Scientist: A tyrosine in the loop at the very start of the target chain sits against the binder's first and third helices. The target is an FMN-binding negative transcriptional regulator from Betaproteobacteria, possibly just one domain of it, and the binder is a 74-residue minibinder with three helices.

The target sequence is: MTFYIPRHFRVDDAATLERFVAWNGFATLVSAGGDGLSVSHVPLLASRGGDGRLRLEGHLARANAHWESLEAADEVLAIFEGPHAYVSPSWYANHPSVPTWNYAVVHARGKAALLPPERLPALLDRLSRQYEEGRPAPWRMPDLPAEFTAKMLAAIVGFEIVVERLEGKFKLSQNRRPEDVERVIAALEREGQGALAALMRAQALRPPESR

The starting binder is: MSEEERERRRRERLALALLMLAEDSDAADVESMEKLQELARKFIDTGELKELEEYLEEVIRRNEEEQREYRRGR

Colleague: That tyrosine is the target's Tyr4. The site also takes in a loop around Pro96 and a basic stretch that includes Lys169, Lys171, Arg176 and Arg177. All structures and effects here come from computation, not experiment. Each step is compared with the incumbent, the best design so far.

Scientist: Should the binder mutation S25R be considered a downgrade from the starting design?

Colleague: No, it is predicted to be a large upgrade, and it becomes the incumbent. Position 25, in the first helix, hydrogen-bonds through its backbone to the target's Tyr4 with either side chain. Elsewhere, the binder's Glu34 stops packing against the target's Arg177. Arginine adds length and positive charge, but the contacts don't explain the gain.

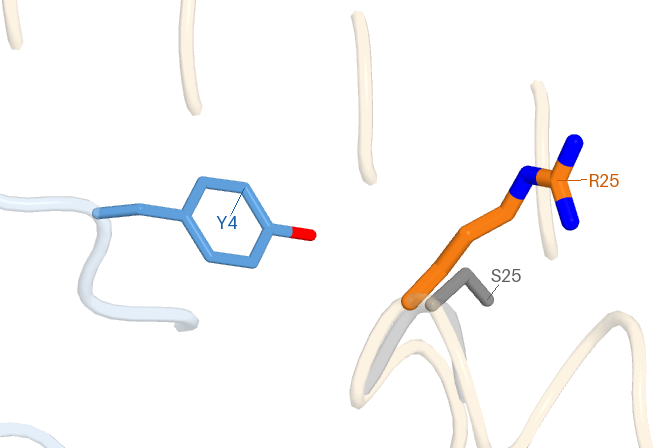
S25R beside the target's Tyr4, with the old side chain in gray, the new one in orange and target residues in blue. These views use one predicted model apiece and draw its polar contacts as dashes; the text follows the consensus of the predictions, so the two can differ.

Scientist: Does N63S together with R74V hurt or help binding?

Colleague: Neither, by prediction, so the incumbent stays. In the third helix, serine keeps the hydrogen bond that Asn63 makes to the target's Tyr4. At the binder's tail, valine still rests on the target's Arg165, without the like charge that Arg74 brings. Both swaps may be tolerated, or their effects may cancel.

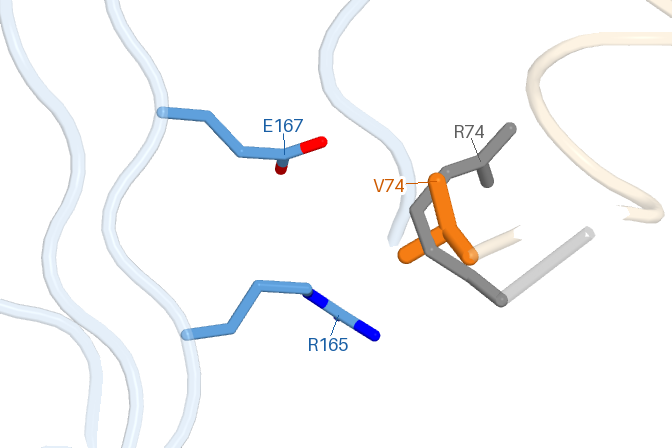
R74V with the target's Arg165 and Glu167.

Scientist: Is the L19S variant worse at binding than the incumbent?

Colleague: Yes, it is predicted to be worse. Leu19, in the binder's first helix, lies against the target's Pro96, whereas serine only grazes Pro96 and Val98. A small polar side chain probably covers that nonpolar patch poorly.

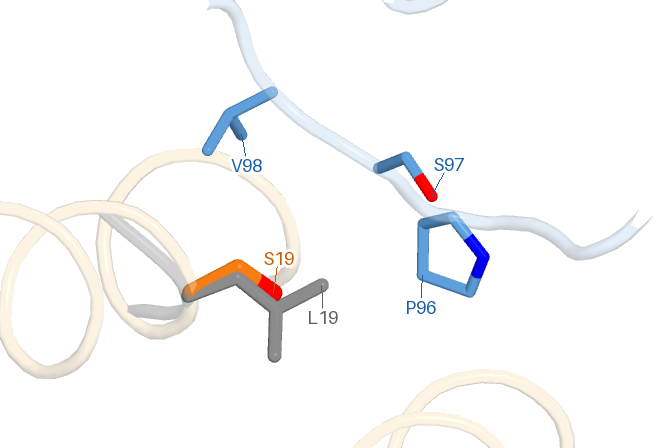
L19S with the target's Pro96, Ser97 and Val98.

Scientist: Tell me if R41H compromises binding.

Colleague: Yes, modelled binding is compromised. Arg41 reaches from the binder's second helix to hydrogen-bond with the backbone of the target's His95. The shorter histidine loses that bond and just brushes Pro96. It also removes a like charge near the target's Arg177, but the lost reach seems to matter more.

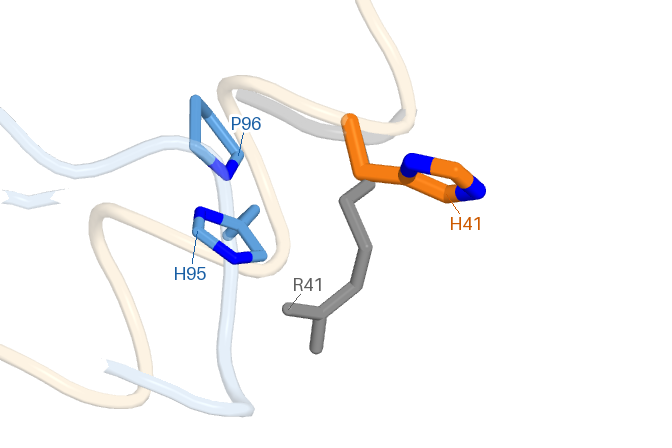
R41H with the target's His95 and Pro96.

Scientist: Should R25W be considered a gain-of-binding variant?

Colleague: No, it is predicted to lose a great deal of binding. The backbone bond to the target's Tyr4 survives, and the binder's Arg41 even gains packing on the target's Pro96, so the contacts offer no cause. A rigid, bulky ring may fit less well here than a flexible, charged chain.

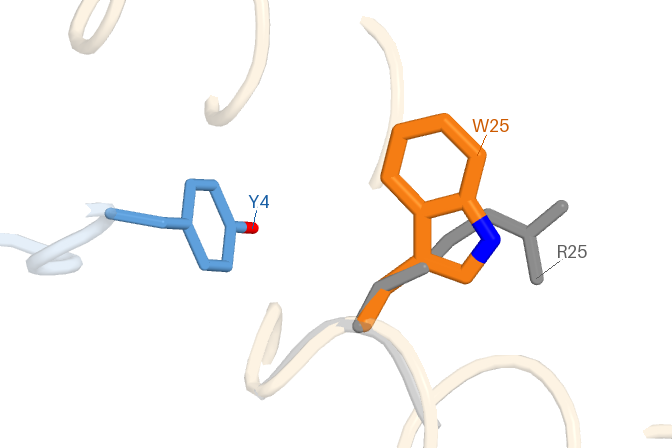
R25W beside the target's Tyr4.

Scientist: Is E34D combined with N63D a downgrade?

Colleague: Yes, a large predicted downgrade. At position 34, in the binder's second helix, aspartate forms a salt bridge to the target's Arg177, as glutamate does in this comparison. Asp63 likewise keeps the hydrogen bond to the target's Tyr4. The drop isn't evident from these contacts, and this step cannot apportion it between the mutations.

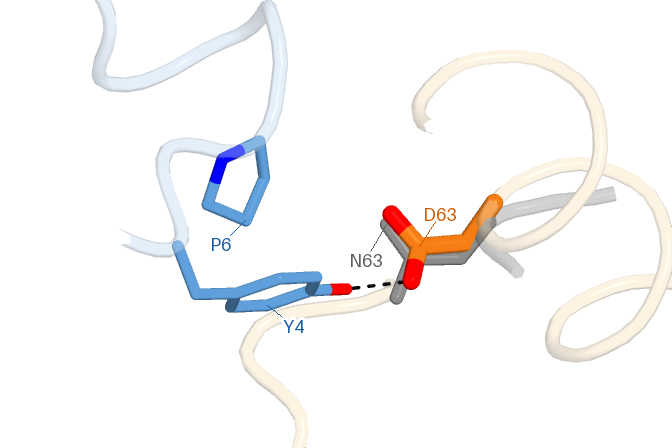
N63D, one of the paired mutations, with the target's Tyr4 and Pro6.

Scientist: Does N63D alone hurt or help?

Colleague: It hurts predicted binding, though less than the pair does. The hydrogen bond to the target's Tyr4 persists, so the likely trouble is the charge. Asparagine and serine are neutral, while aspartate may pay more to shed its water beside an aromatic ring.

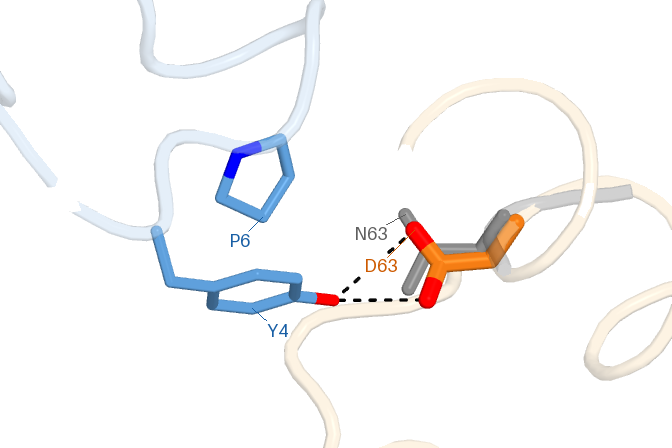
N63D with the target's Tyr4 and Pro6.

Scientist: Is the variant with A27V and V30R worse at binding than the incumbent?

Colleague: No, it is predicted to be better, and both mutations carry forward in the new incumbent. In the loop after the binder's first helix, Ala27 lightly touches the target's His8, and valine brushes Tyr4 as well. At the start of the second helix, Arg30 packs against the target's Asn175, as Val30 does. The binder's Glu34 also picks up packing on the target's Arg177. These are small shifts, and neither mutation can claim the credit alone.

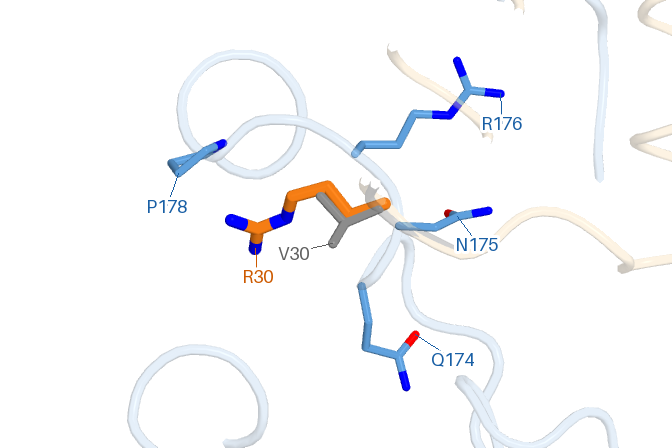
V30R with the target's Gln174, Asn175, Arg176 and Pro178.

Scientist: Does L19G compromise binding?

Colleague: Yes, computed binding is weaker. Glycine gives up the leucine's packing on the target's Pro96 and scarcely meets Val98, while the binder's neighbouring Met20 loses contact with the target's Pro99. Glycine can also loosen a helix, but since serine falls short too, missing nonpolar bulk is the simpler inference.

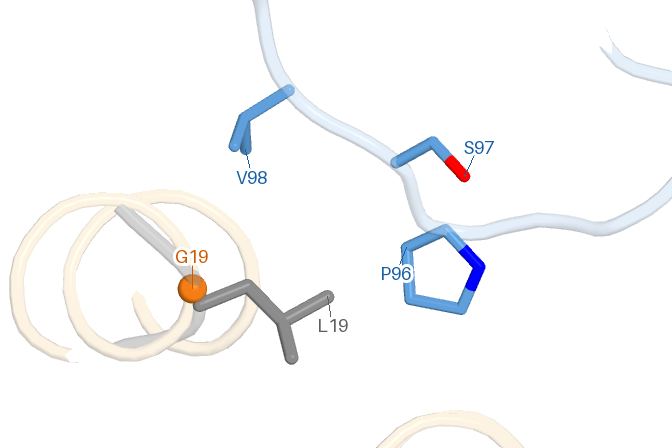
L19G with the target's Pro96, Ser97 and Val98.

Scientist: Would R25Y with R41S count as a gain-of-binding variant?

Colleague: No, the prediction is a large loss. Tyr25 keeps the backbone bond to the target's Tyr4. Ser41 makes only glancing contact with the target's His95 and Pro96, where arginine provides a hydrogen bond and packing. The changes echo the earlier ring at 25 and shorter side chain at 41, so both may contribute.

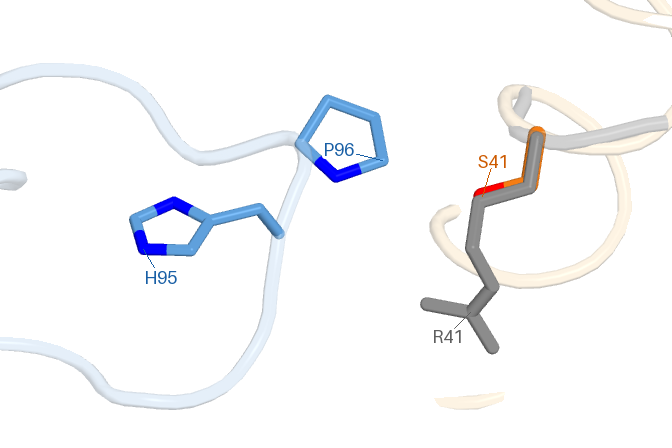
R41S with the target's His95 and Pro96.

Scientist: Should A40F with R74T be considered a downgrade?

Colleague: Yes, it is a predicted downgrade. Phe40, in the second helix, sits on the target's Pro96 as alanine does, and Thr74 packs on the target's Arg165 without the like charge. Meanwhile, the binder's Leu19 gains contact with the target's Ser97 and Val98, and the binder's Leu16 loses Val98. The big ring might be shifting how the helices sit on this loop, but its effect isn't separated from the threonine's.

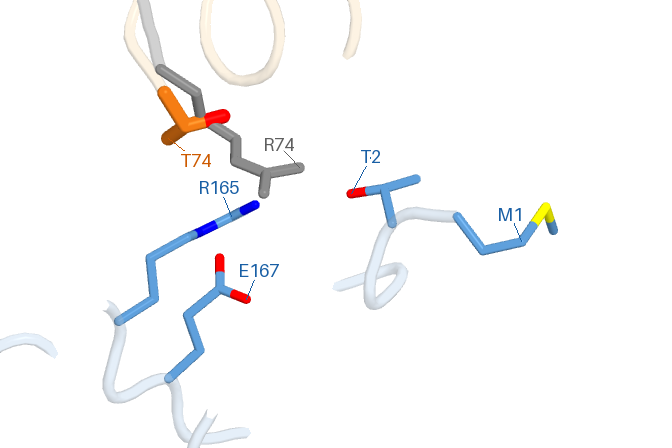
R74T with the target's Met1, Thr2, Arg165 and Glu167.

Scientist: Does E34D by itself hurt or help?

Colleague: It helps, according to the prediction, and joins the incumbent. In the design it replaces, Glu34 only packs against the target's Arg177, whereas Asp34 forms a salt bridge. The shorter side chain may place its charge better. The same mutation is part of the earlier large loss with N63D, but that design lacks Val27 and Arg30, so its effect may depend on its neighbours.

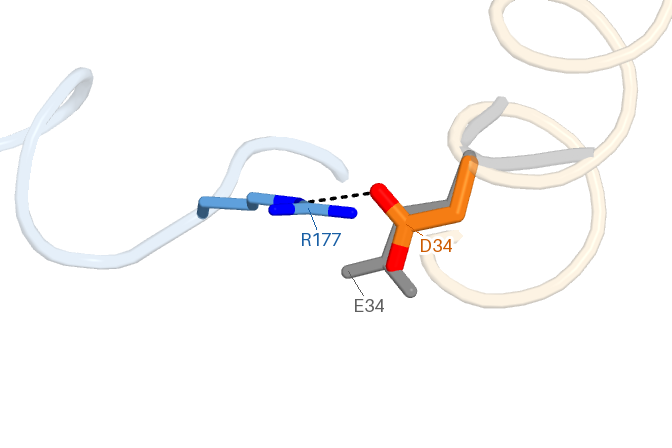
E34D with the target's Arg177.

Scientist: Is E23R worse at binding than the incumbent?

Colleague: Yes, it is predicted to be far worse. Glu23, in the binder's first helix, hydrogen-bonds to the target's Thr100 and forms salt bridges with Lys171 and Arg176. Arginine still packs on Val98 and Thr100 and finds the backbone of Pro99, but loses those original polar links. Putting a positive charge where the target offers positive partners probably explains the drop.

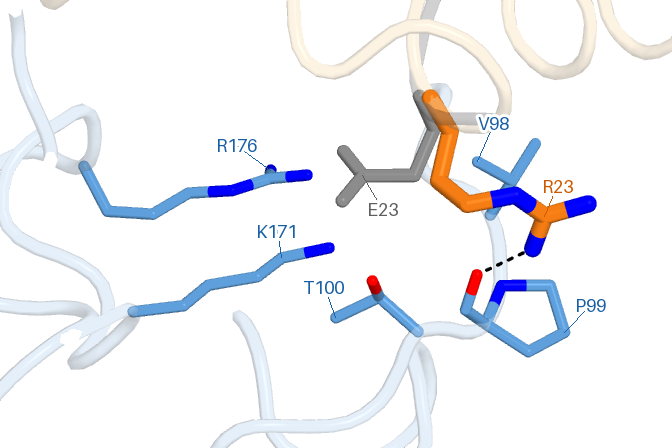
E23R with the target's Val98, Pro99, Thr100, Lys171 and Arg176.

Scientist: Tell me whether Q67R compromises binding.

Colleague: Yes, predicted binding suffers. Gln67, in the third helix, packs on the target's Tyr4 and hydrogen-bonds to the backbone of Ile5. Arginine keeps only the packing, and the binder's Tyr70 also loses its hydrogen bond to the target's Glu167. The glutamine amide seems to have the length and geometry this backbone calls for.

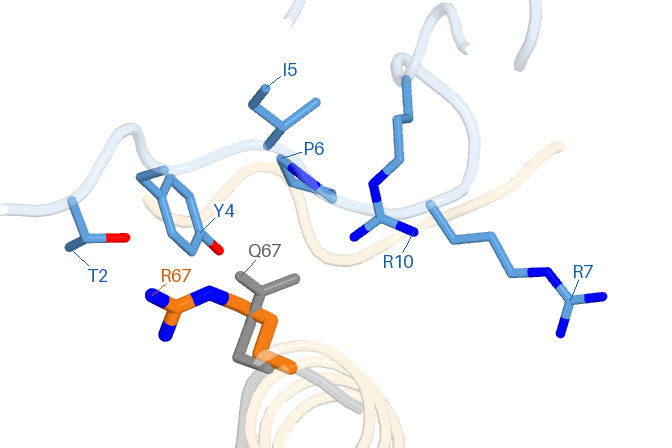
Q67R with the target's Tyr4, Ile5 and nearby residues.

Scientist: Is A28H a gain-of-binding variant?

Colleague: No, it loses heavily in the predictions. Ala28, in the binder's loop, makes backbone hydrogen bonds with the target's His8 and Asn175. Histidine keeps them and adds a bond to Asn175, so the contacts alone would suggest a gain. Perhaps the ring strains a loop seated closely between those target residues.

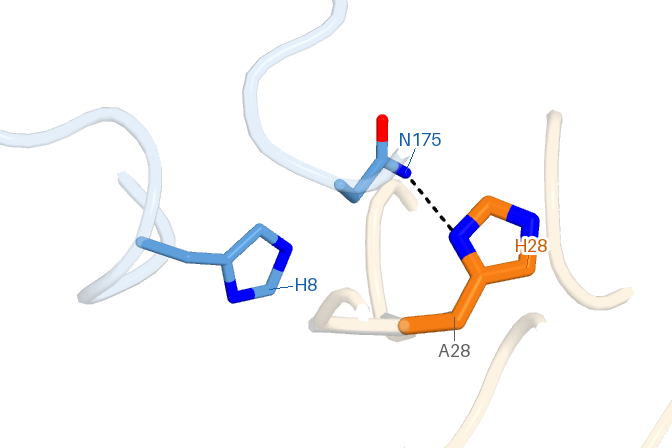
A28H with the target's His8 and Asn175.

Scientist: Should D26V be considered a downgrade from the incumbent?

Colleague: Yes, a large predicted downgrade. Asp26, in the same loop, forms salt bridges with the target's Lys169 and Lys171, makes a backbone hydrogen bond to His8, and packs on Pro6, Phe9 and Lys171. With valine, the binder cannot be placed reliably on the target, so its new contacts are unknown. Leaving the lysines without this acidic partner is a plausible cause.

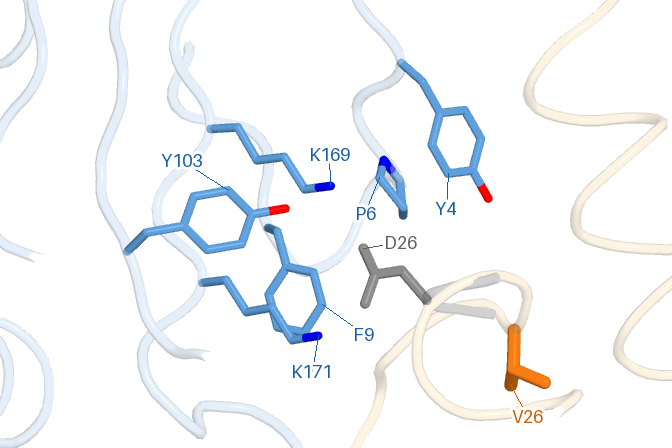
D26V laid onto the earlier design's pose, with the target's Pro6, Phe9, Lys169, Lys171 and nearby residues.

Scientist: Which design comes out best overall?

Colleague: The one carrying S25R, A27V, V30R and E34D. It is predicted to bind far better than the start, and its interface is modelled with confidence.

Its sequence is: MSEEERERRRRERLALALLMLAEDRDVADRESMDKLQELARKFIDTGELKELEEYLEEVIRRNEEEQREYRRGR

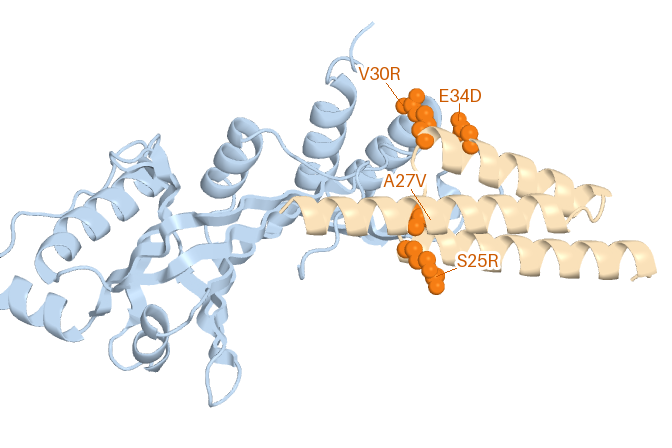
The whole final complex, with the target in pale blue, the binder in pale orange and the side chains that differ from the start as orange spheres.

Scientist: So what does this target want from a binder?

Colleague: The predictions favor acidic side chains facing its basic stretch: the binder's Glu23 against the target's Lys171 and Arg176, Asp26 against Lys169 and Lys171, and, in the final setting, Asp34 against Arg177. On the target's Pro96 loop, they favor a nonpolar side chain like the binder's Leu19 and the long reach of its Arg41 to the backbone of the target's His95.

Along the target's first loop, they favor arginine at binder position 25, a small residue at 28, a neutral hydrogen-bonding side chain at 63 and glutamine at 67. Val27 and Arg30 are supported only as a pair, and the case against bulk at 40 also rests on a paired change.

They disfavor replacing the acids at 23 and 26, shrinking 19 or 41, putting large rings at 25 or 28, and adding aspartate at 63 or arginine at 67.